# An antibody Fv against a bacterial Rieske domain

The starting design was an antibody Fv modelled against a bacterial Rieske domain-containing protein, with all three CDRs of VL and all three of VH lying against the target. Structures and binding effects alike came from computer modelling, and nothing was measured. Residues are numbered sequentially along each chain.

Target sequence: MEPVVAQSELADGEMHACQVNGVDVLLCRVDGEYYAVADRCSHATQKLSVGRLRGHEVTCPLHGARFDVRDGRCLAAPASRPIKTFPVTLEGGKVNVTVTEEDKPARPQFGPLN

Starting design: VH: QVQLKESGPGLVAPSQSLSITCTVSGFSLSHKGVNWVRQPPGKGLEWLGMIRHNGHTYYNSALKSRLSISKDNSKSQVFLKMNSLHTDDTARYYCARENMLLMDYWGQGTTLTVSS VL: DIQMTQSPASLSASVGETVTITCRASGNILIFLAWYQQKQGKSPQLLVYYADDLVDGVPSRFSGSGSGTQYSLKINSLQPEDFGSYYCQHSSGFPYTFGGGTKLEIK

Folding the sequences together gives this model.
Amino acid sequence: MEPVVAQSELADGEMHACQVNGVDVLLCRVDGEYYAVADRCSHATQKLSVGRLRGHEVTCPLHGARFDVRDGRCLAAPASRPIKTFPVTLEGGKVNVTVTEEDKPARPQFGPLN
Amino acid sequence: QVQLKESGPGLVAPSQSLSITCTVSGFSLSHKGVNWVRQPPGKGLEWLGMIRHNGHTYYNSALKSRLSISKDNSKSQVFLKMNSLHTDDTARYYCARENMLLMDYWGQGTTLTVSS
Amino acid sequence: DIQMTQSPASLSASVGETVTITCRASGNILIFLAWYQQKQGKSPQLLVYYADDLVDGVPSRFSGSGSGTQYSLKINSLQPEDFGSYYCQHSSGFPYTFGGGTKLEIK
Repeated sequence: MEPVVAQSELADGEMHACQVNGVDVLLCRVDGEYYAVADRCSHATQKLSVGRLRGHEVTCPLHGARFDVRDGRCLAAPASRPIKTFPVTLEGGKVNVTVTEEDKPARPQFGPLN
Repeated sequence: QVQLKESGPGLVAPSQSLSITCTVSGFSLSHKGVNWVRQPPGKGLEWLGMIRHNGHTYYNSALKSRLSISKDNSKSQVFLKMNSLHTDDTARYYCARENMLLMDYWGQGTTLTVSS
Repeated sequence: DIQMTQSPASLSASVGETVTITCRASGNILIFLAWYQQKQGKSPQLLVYYADDLVDGVPSRFSGSGSGTQYSLKINSLQPEDFGSYYCQHSSGFPYTFGGGTKLEIK
């Protein structure tokens, strides 16, 4: 587990891109709750952090892909596999994200691009 | 190694309440959620609900008024509670790990019989 | 809520035959369909996920397909160990729901 940001530094509707244990992570705050997902759209060159968070949905600007930050599922066609999600814990006024070795990509992130 | 094990009362009278415990090992309840599924004798699978790693819960729409799912992360336990039991609640009750929208590991199940 | 209509409810087949089990969703579930195998007296086991991905160790004679509202599980060249019950299940949103199941019996 790794502290990412102080709780006071992220407001509802905001996103924070960071790197935890070598993995690109997007931390989101929605309705006082924190969620962490892989900061990757279906394209290896496109990060979700450059997109939009509306409610629990993050939208990639390149293809309009939409993901639910609570569990990583794709919300509309064209369908894709879910994006990875990571546990978030609150301790000492800080937001901590846990990324394990099992969470690291098994394949290069620059596989088939859309 | 990931394991889940259900334990419950076995036999309960109608109108009483059920409490079943799922004890997990090989993963943390702060990292992965757990689903509850039941199977009446000779019948199909019915999803009852789930609890996410962060404590959020979701329930079968028809049973929502009678169900409660909770957990204790420090004890590695997930709890299913069901009120106002009917004989139709007789089934084998399973817990299963939620992983990326999948139930990838299942317990052996525990049988509940609701009979007077 | 999304309802899963699974067919057939039962199926008799001989070793070596090819069978197909189908599931139809009452609304678009994209690809969020899983198949579970349950042998008599045992817990269900995840067999296929995200419509067409096989769990490691599942024989290649199993294949899943489909998108949107229509999904299939195909078993080529049935083996004795393939007989049992099969369930589809969607996870495209809450609540999750299972199909009614297919009991695959040896003829």

VL L30, I31, F32 and Y50 covered the target loop running from R73 to P82. VL D53 formed a salt bridge with target R81, and the backbone of VL S92 hydrogen-bonded to target R73. VH M100 and L101 met the same loop around P82, while VH R52 paired with target D71 and VH H31 rested on target P87. Each candidate was compared with the baseline, meaning the best design up to that point.

## Around target R70 to R73

The first candidate was VH S30→G / VL S92→E. The VH serine only grazed target P87, while the VL serine made the backbone bond to R73. This variant was predicted to be a weaker binder, and the model could not place it reliably. A glutamate may have disturbed the loop presenting that bond, but the two changes could not be separated.

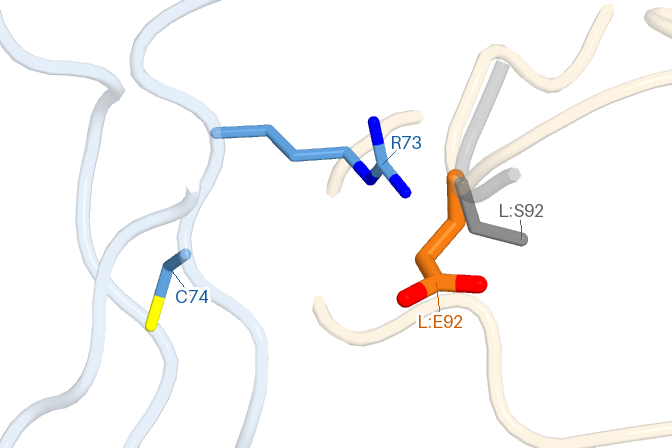
VL S92→E near target R73 and C74, with the old side chain gray, the new one orange and target residues blue. In every panel, a dashed line is a polar contact in that particular model; only those that persist from model to model count as bonds in the text.

VH R52→Q replaced an arginine that paired with target D71 and hydrogen-bonded to the backbone of R70, while lying close to the positive charges of R70 and R73. The Fv was expected to grip about as tightly as the baseline. The glutamine only brushed D71, and VL Y96 gained a hydrogen bond to target R73. Relief from repulsion may have offset the lost bonds. The baseline was kept.

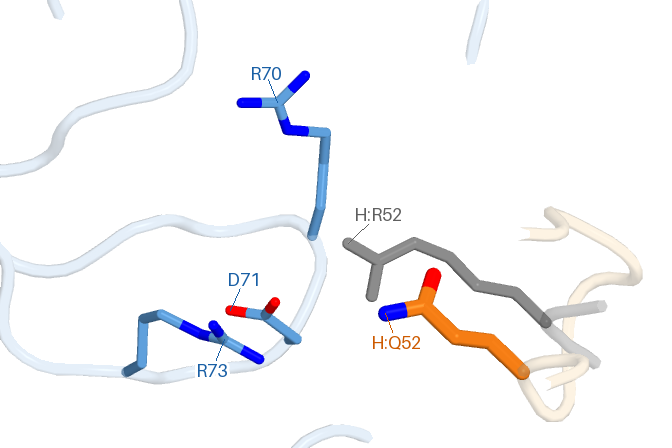
VH R52→Q with target R70, D71 and R73.

VL S91→Y changed a serine in slight contact with target R73. Predicted binding was greatly diminished, with no dependable bound arrangement. An aromatic ring probably needed more room than this part of CDR-L3 offered.

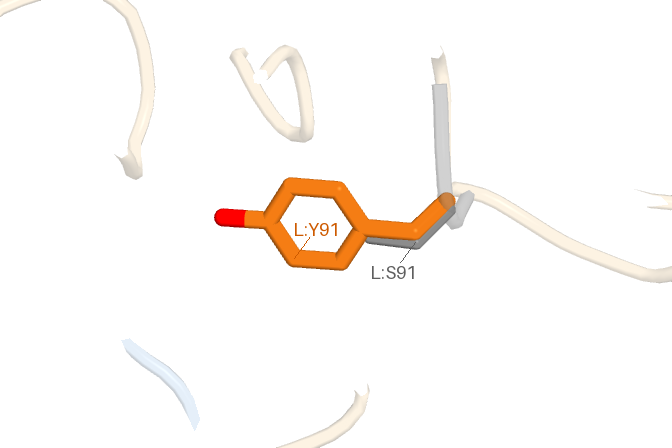
VL S91→Y laid onto the baseline's pose, with no target residue close enough to be drawn.

VH Y58→Q removed a ring that skimmed target R70. The computed hold was essentially unchanged. The glutamine found no consistent partner, and VH R52 lost its contacts with R70, suggesting that this edge contributed little. The change was not kept.

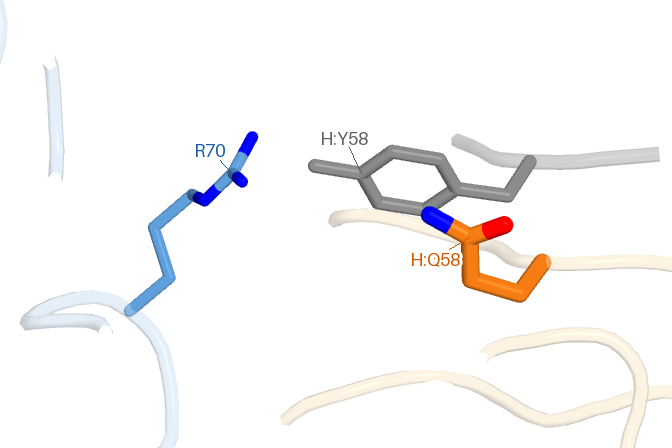
VH Y58→Q beside target R70.

## The target loop through P82

VL L30→W / VL Y50→L altered a leucine lying across target L75, A76, A77 and A79, and a tyrosine resting on R81 and P82. The model said the pair severely weakened the interface, and it gave no trustworthy pose. Tryptophan may have crowded the alanines, or leucine may have been a poor substitute for a flat ring against arginine and proline.

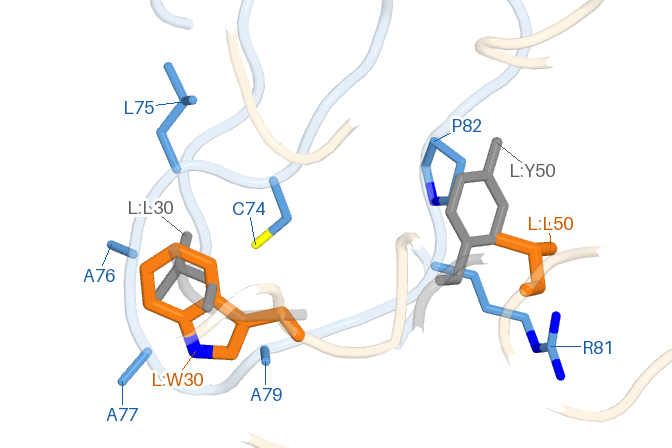
VL L30→W / VL Y50→L along target C74 to A77, A79, R81 and P82.

VL S92→E / VL F94→W involved the serine whose backbone bound target R73 and a phenylalanine at that arginine's fringe. The result was a much weaker predicted binder whose position on the target was uncertain. Both candidates carrying VL E92 had now lost ground, which cast suspicion on it, although it was never tried alone and the larger ring could also have interfered.

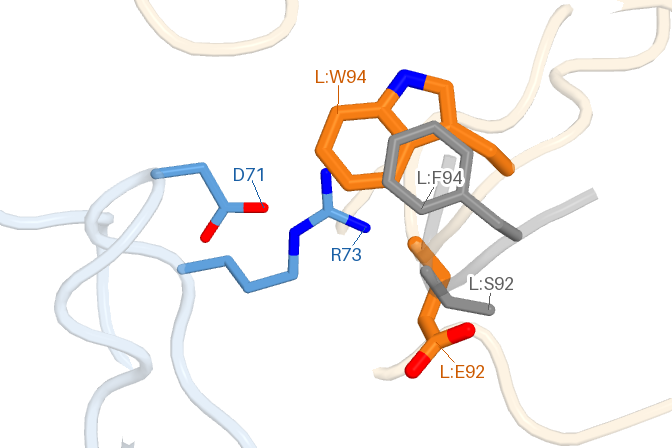
VL S92→E / VL F94→W with target D71 and R73.

VH L101→P replaced a leucine nestled against target D71, R73 and P82. The modelled grip became far looser, and no convincing complex emerged. Proline has a shorter reach, lacks a backbone NH and restricts the backbone, so it probably both removed packing and distorted CDR-H3.

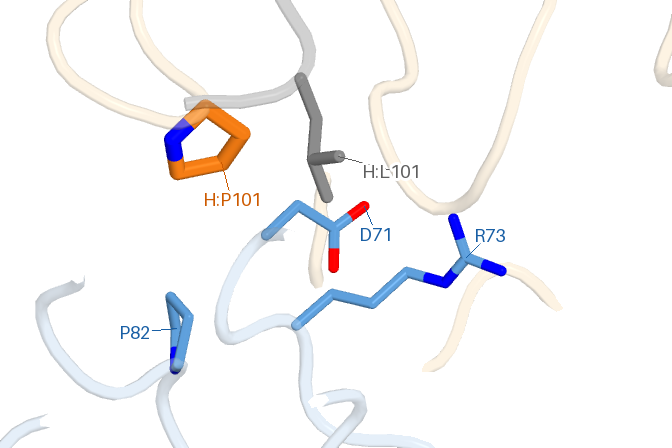
VH L101→P among target D71, R73 and P82.

VL F32→M changed a ring that lay against target R73, C74 and P82. Binding appeared enhanced in the prediction, and this became the baseline. Of those contacts, the methionine kept only P82, and VH R52 lost its bond to the target R70 backbone. Across the interface, however, VH H31 reached target T98 and VH K32 formed a salt bridge with target D103. A slimmer, flexible side chain may have let the Fv settle differently, bringing VH onto the target's C-terminal stretch.

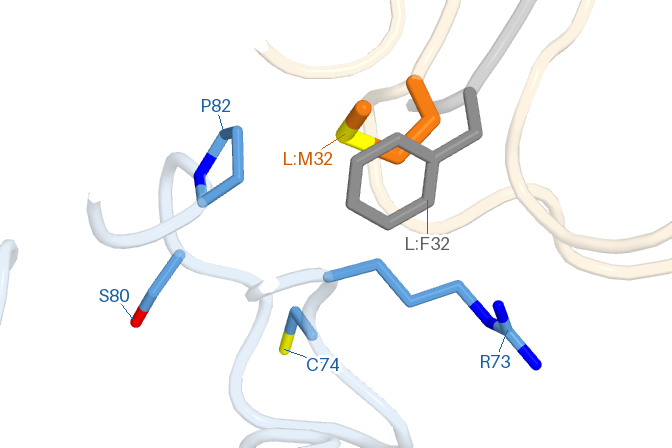
VL F32→M with target R73, C74, S80 and P82.

## CDR-L1 and the VH edge

VH H53→V / VL L30→Y changed a histidine that sat on target P87 in this baseline and a leucine covering A76 and A79. The predicted hold loosened. The valine made no lasting contact, and the tyrosine retained only A76. VH R52 recovered its bond to target R70, but the contacts with T98 and D103 disappeared. Giving up those recent gains may explain the decline, though either change could have caused it.

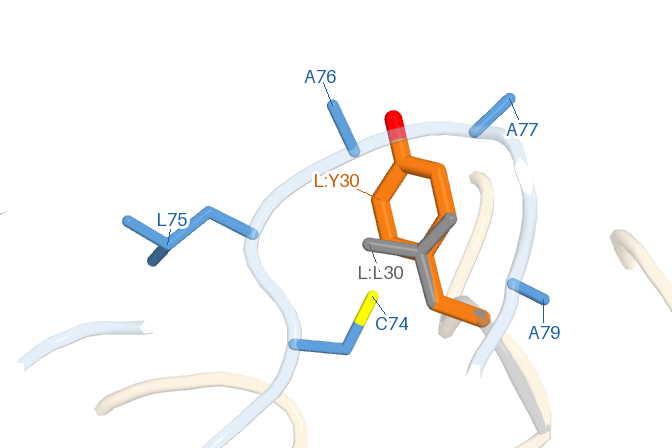
VL L30→Y beside target C74 to A77 and A79.

VH R97→D / VL L30→K replaced an arginine salt-bridged to target E102 and the leucine on A76 and A79. According to the model, the interface was greatly weakened, and the Fv had no well-defined placement. Both changes were plausible culprits: one reversed the charge facing a glutamate, and the other brought a charge to a nonpolar patch.

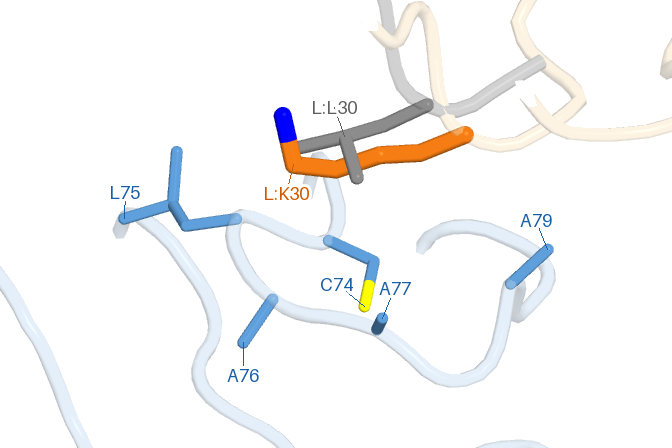
VL L30→K beside target C74 to A77 and A79.

VH S30→D changed the serine at the margin of target P87. This variant was computed to bind about as well as the baseline and was not kept. The aspartate made the same glancing contact, as might be expected at a peripheral position.

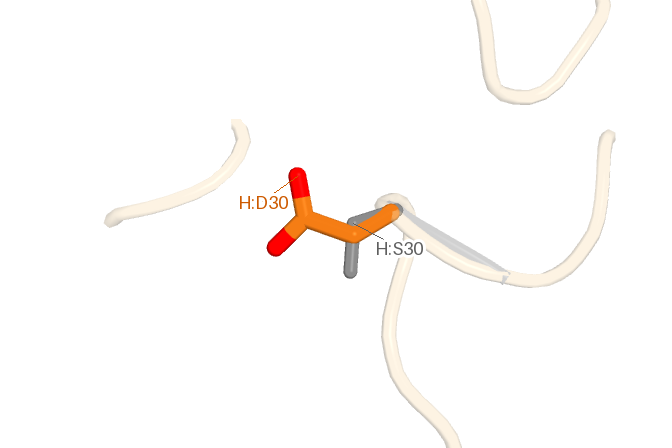
VH S30→D, with no target residue near enough to be shown.

## CDR-L3 beside target D71 and R73

VL F94→E replaced a ring that, in this baseline, only brushed target D71. The Fv was predicted to grip more tightly, and the change was carried forward. The glutamate formed a salt bridge with target R73, and the VL S91 backbone gained a hydrogen bond to the same arginine. Securing R73 apparently outweighed both the glutamate's closeness to acidic D71 and the loss of VH L101's contact with that residue.

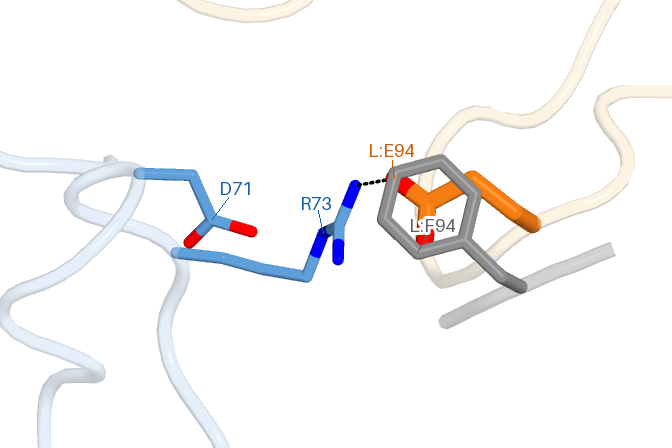
VL F94→E with target D71 and R73.

## CDR-H3 and its surroundings

VH K32→R / VH N99→Y changed the lysine paired with target D103 and an asparagine with no regular partner. Predicted binding was enhanced, making this the new baseline. The arginine bridged both target E102 and D103, and the tyrosine lay against E102 and F110. VH M100 gained target P108 and F110, and VH L102 also reached F110, while VL Y49 lost P108 and VL V58 lost F110. Arginine's broad charged group can serve two carboxylates, and a ring can help bury a phenylalanine, so either change or both may have helped.

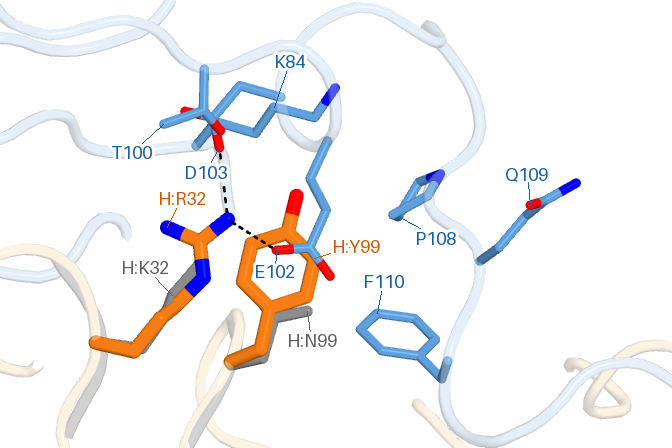
VH K32→R / VH N99→Y with target residues including E102, D103 and F110.

VH M100→L changed a methionine touching target K84, P108 and F110. The modelled hold stayed about the same. Leucine kept those contacts, suggesting that either medium-sized hydrophobic side chain would serve. New hydrogen bonds, from VH R32 to target T100 and VH Y99 to the target E102 backbone, brought no clear benefit, and methionine stayed.

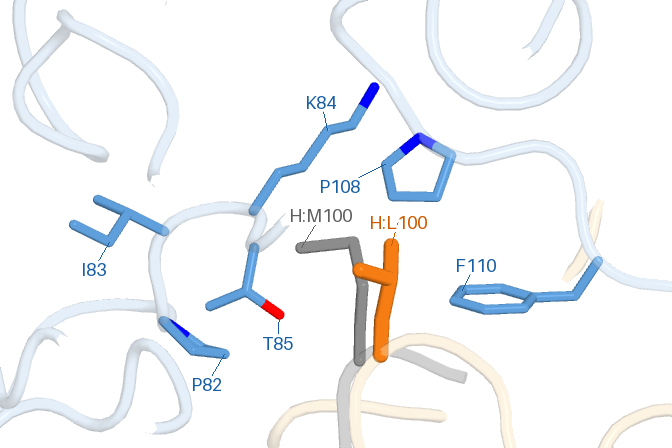
VH M100→L with target residues including K84, P108 and F110.

VH D104→P removed an aspartate that touched target F110 and lay near the like charge of E102. The model left the interface about as strong as before. Proline still touched F110, and VH Y105 moved from target G111 onto F110 as VH M100 left it. Any relief of repulsion seemed small or offset by this reshuffling, and the baseline stood.

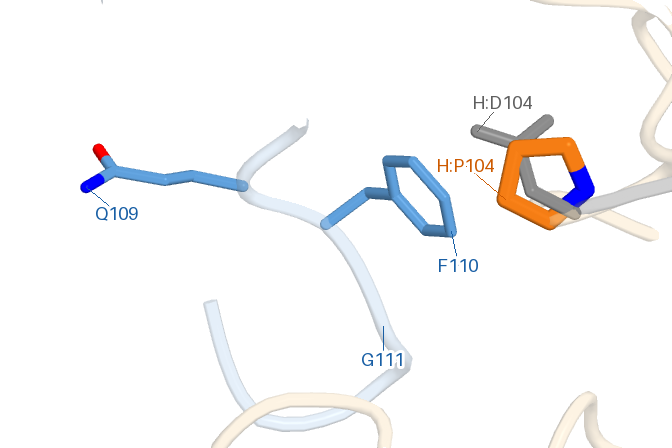
VH D104→P beside target Q109, F110 and G111.

VH L101→Y replaced the leucine lying on target R73 and P82. This variant was a weaker predicted binder and was dropped. The tyrosine kept those contacts and added packing and a hydrogen bond with the backbone of target D71, but VL S92 lost its bond to R73 and VH H31 left P87. The larger ring may have displaced its neighbours. Together with the proline result, this suggested a site well matched to leucine.

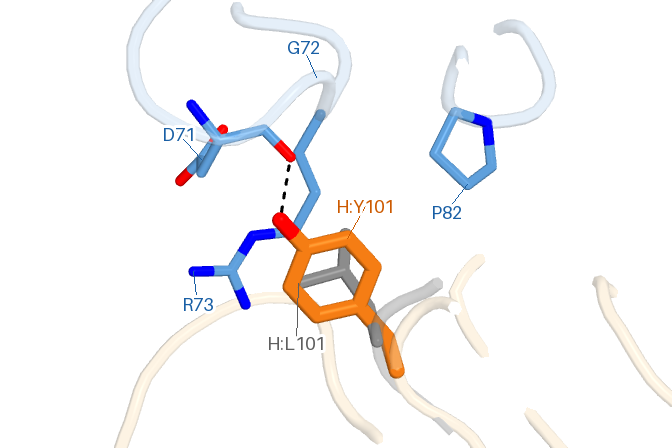
VH L101→Y with target D71, G72, R73 and P82.

## What the target wanted

The best design carried VH K32→R / VH N99→Y / VL F32→M / VL F94→E. It was predicted to bind far better than the start, with a confidently modelled interface.

Final design: VH: QVQLKESGPGLVAPSQSLSITCTVSGFSLSHRGVNWVRQPPGKGLEWLGMIRHNGHTYYNSALKSRLSISKDNSKSQVFLKMNSLHTDDTARYYCAREYMLLMDYWGQGTTLTVSS VL: DIQMTQSPASLSASVGETVTITCRASGNILIMLAWYQQKQGKSPQLLVYYADDLVDGVPSRFSGSGSGTQYSLKINSLQPEDFGSYYCQHSSGEPYTFGGGTKLEIK

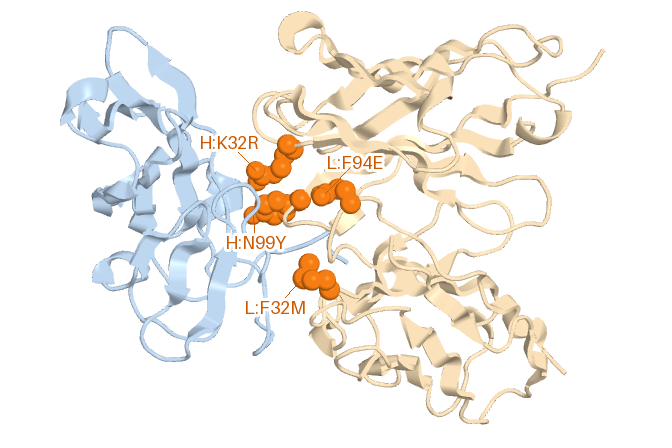
The whole final complex, with the target pale blue, the binder pale orange and side chains that differ from the start as orange spheres.

The predictions favored complementary charges at both ends of the site. Target R73 was held by acidic VL E94 and the backbones of VL S91 and S92, while target E102 and D103 were met by basic VH R32, with VH R97 also on E102. VL D52 and D53 paired with target R81, and VL D56 with R107, although those acids were never varied.

Between the charges, the model favored moderate hydrophobic side chains, VL M32 and VH L101, on target P82. Target F110 was surrounded by VH Y99, M100 and L102 and VL L46 and Y49, with leucine also acceptable at VH 100. VH S30→D, R52→Q, Y58→Q and D104→P made little predicted difference.

The predictions argued most directly against tyrosine at VL 91 and against proline or tyrosine at VH 101. They also discouraged glutamate at VL 92, an aromatic or lysine at VL 30, and charge reversal at VH 97, though each of those was seen only alongside another change.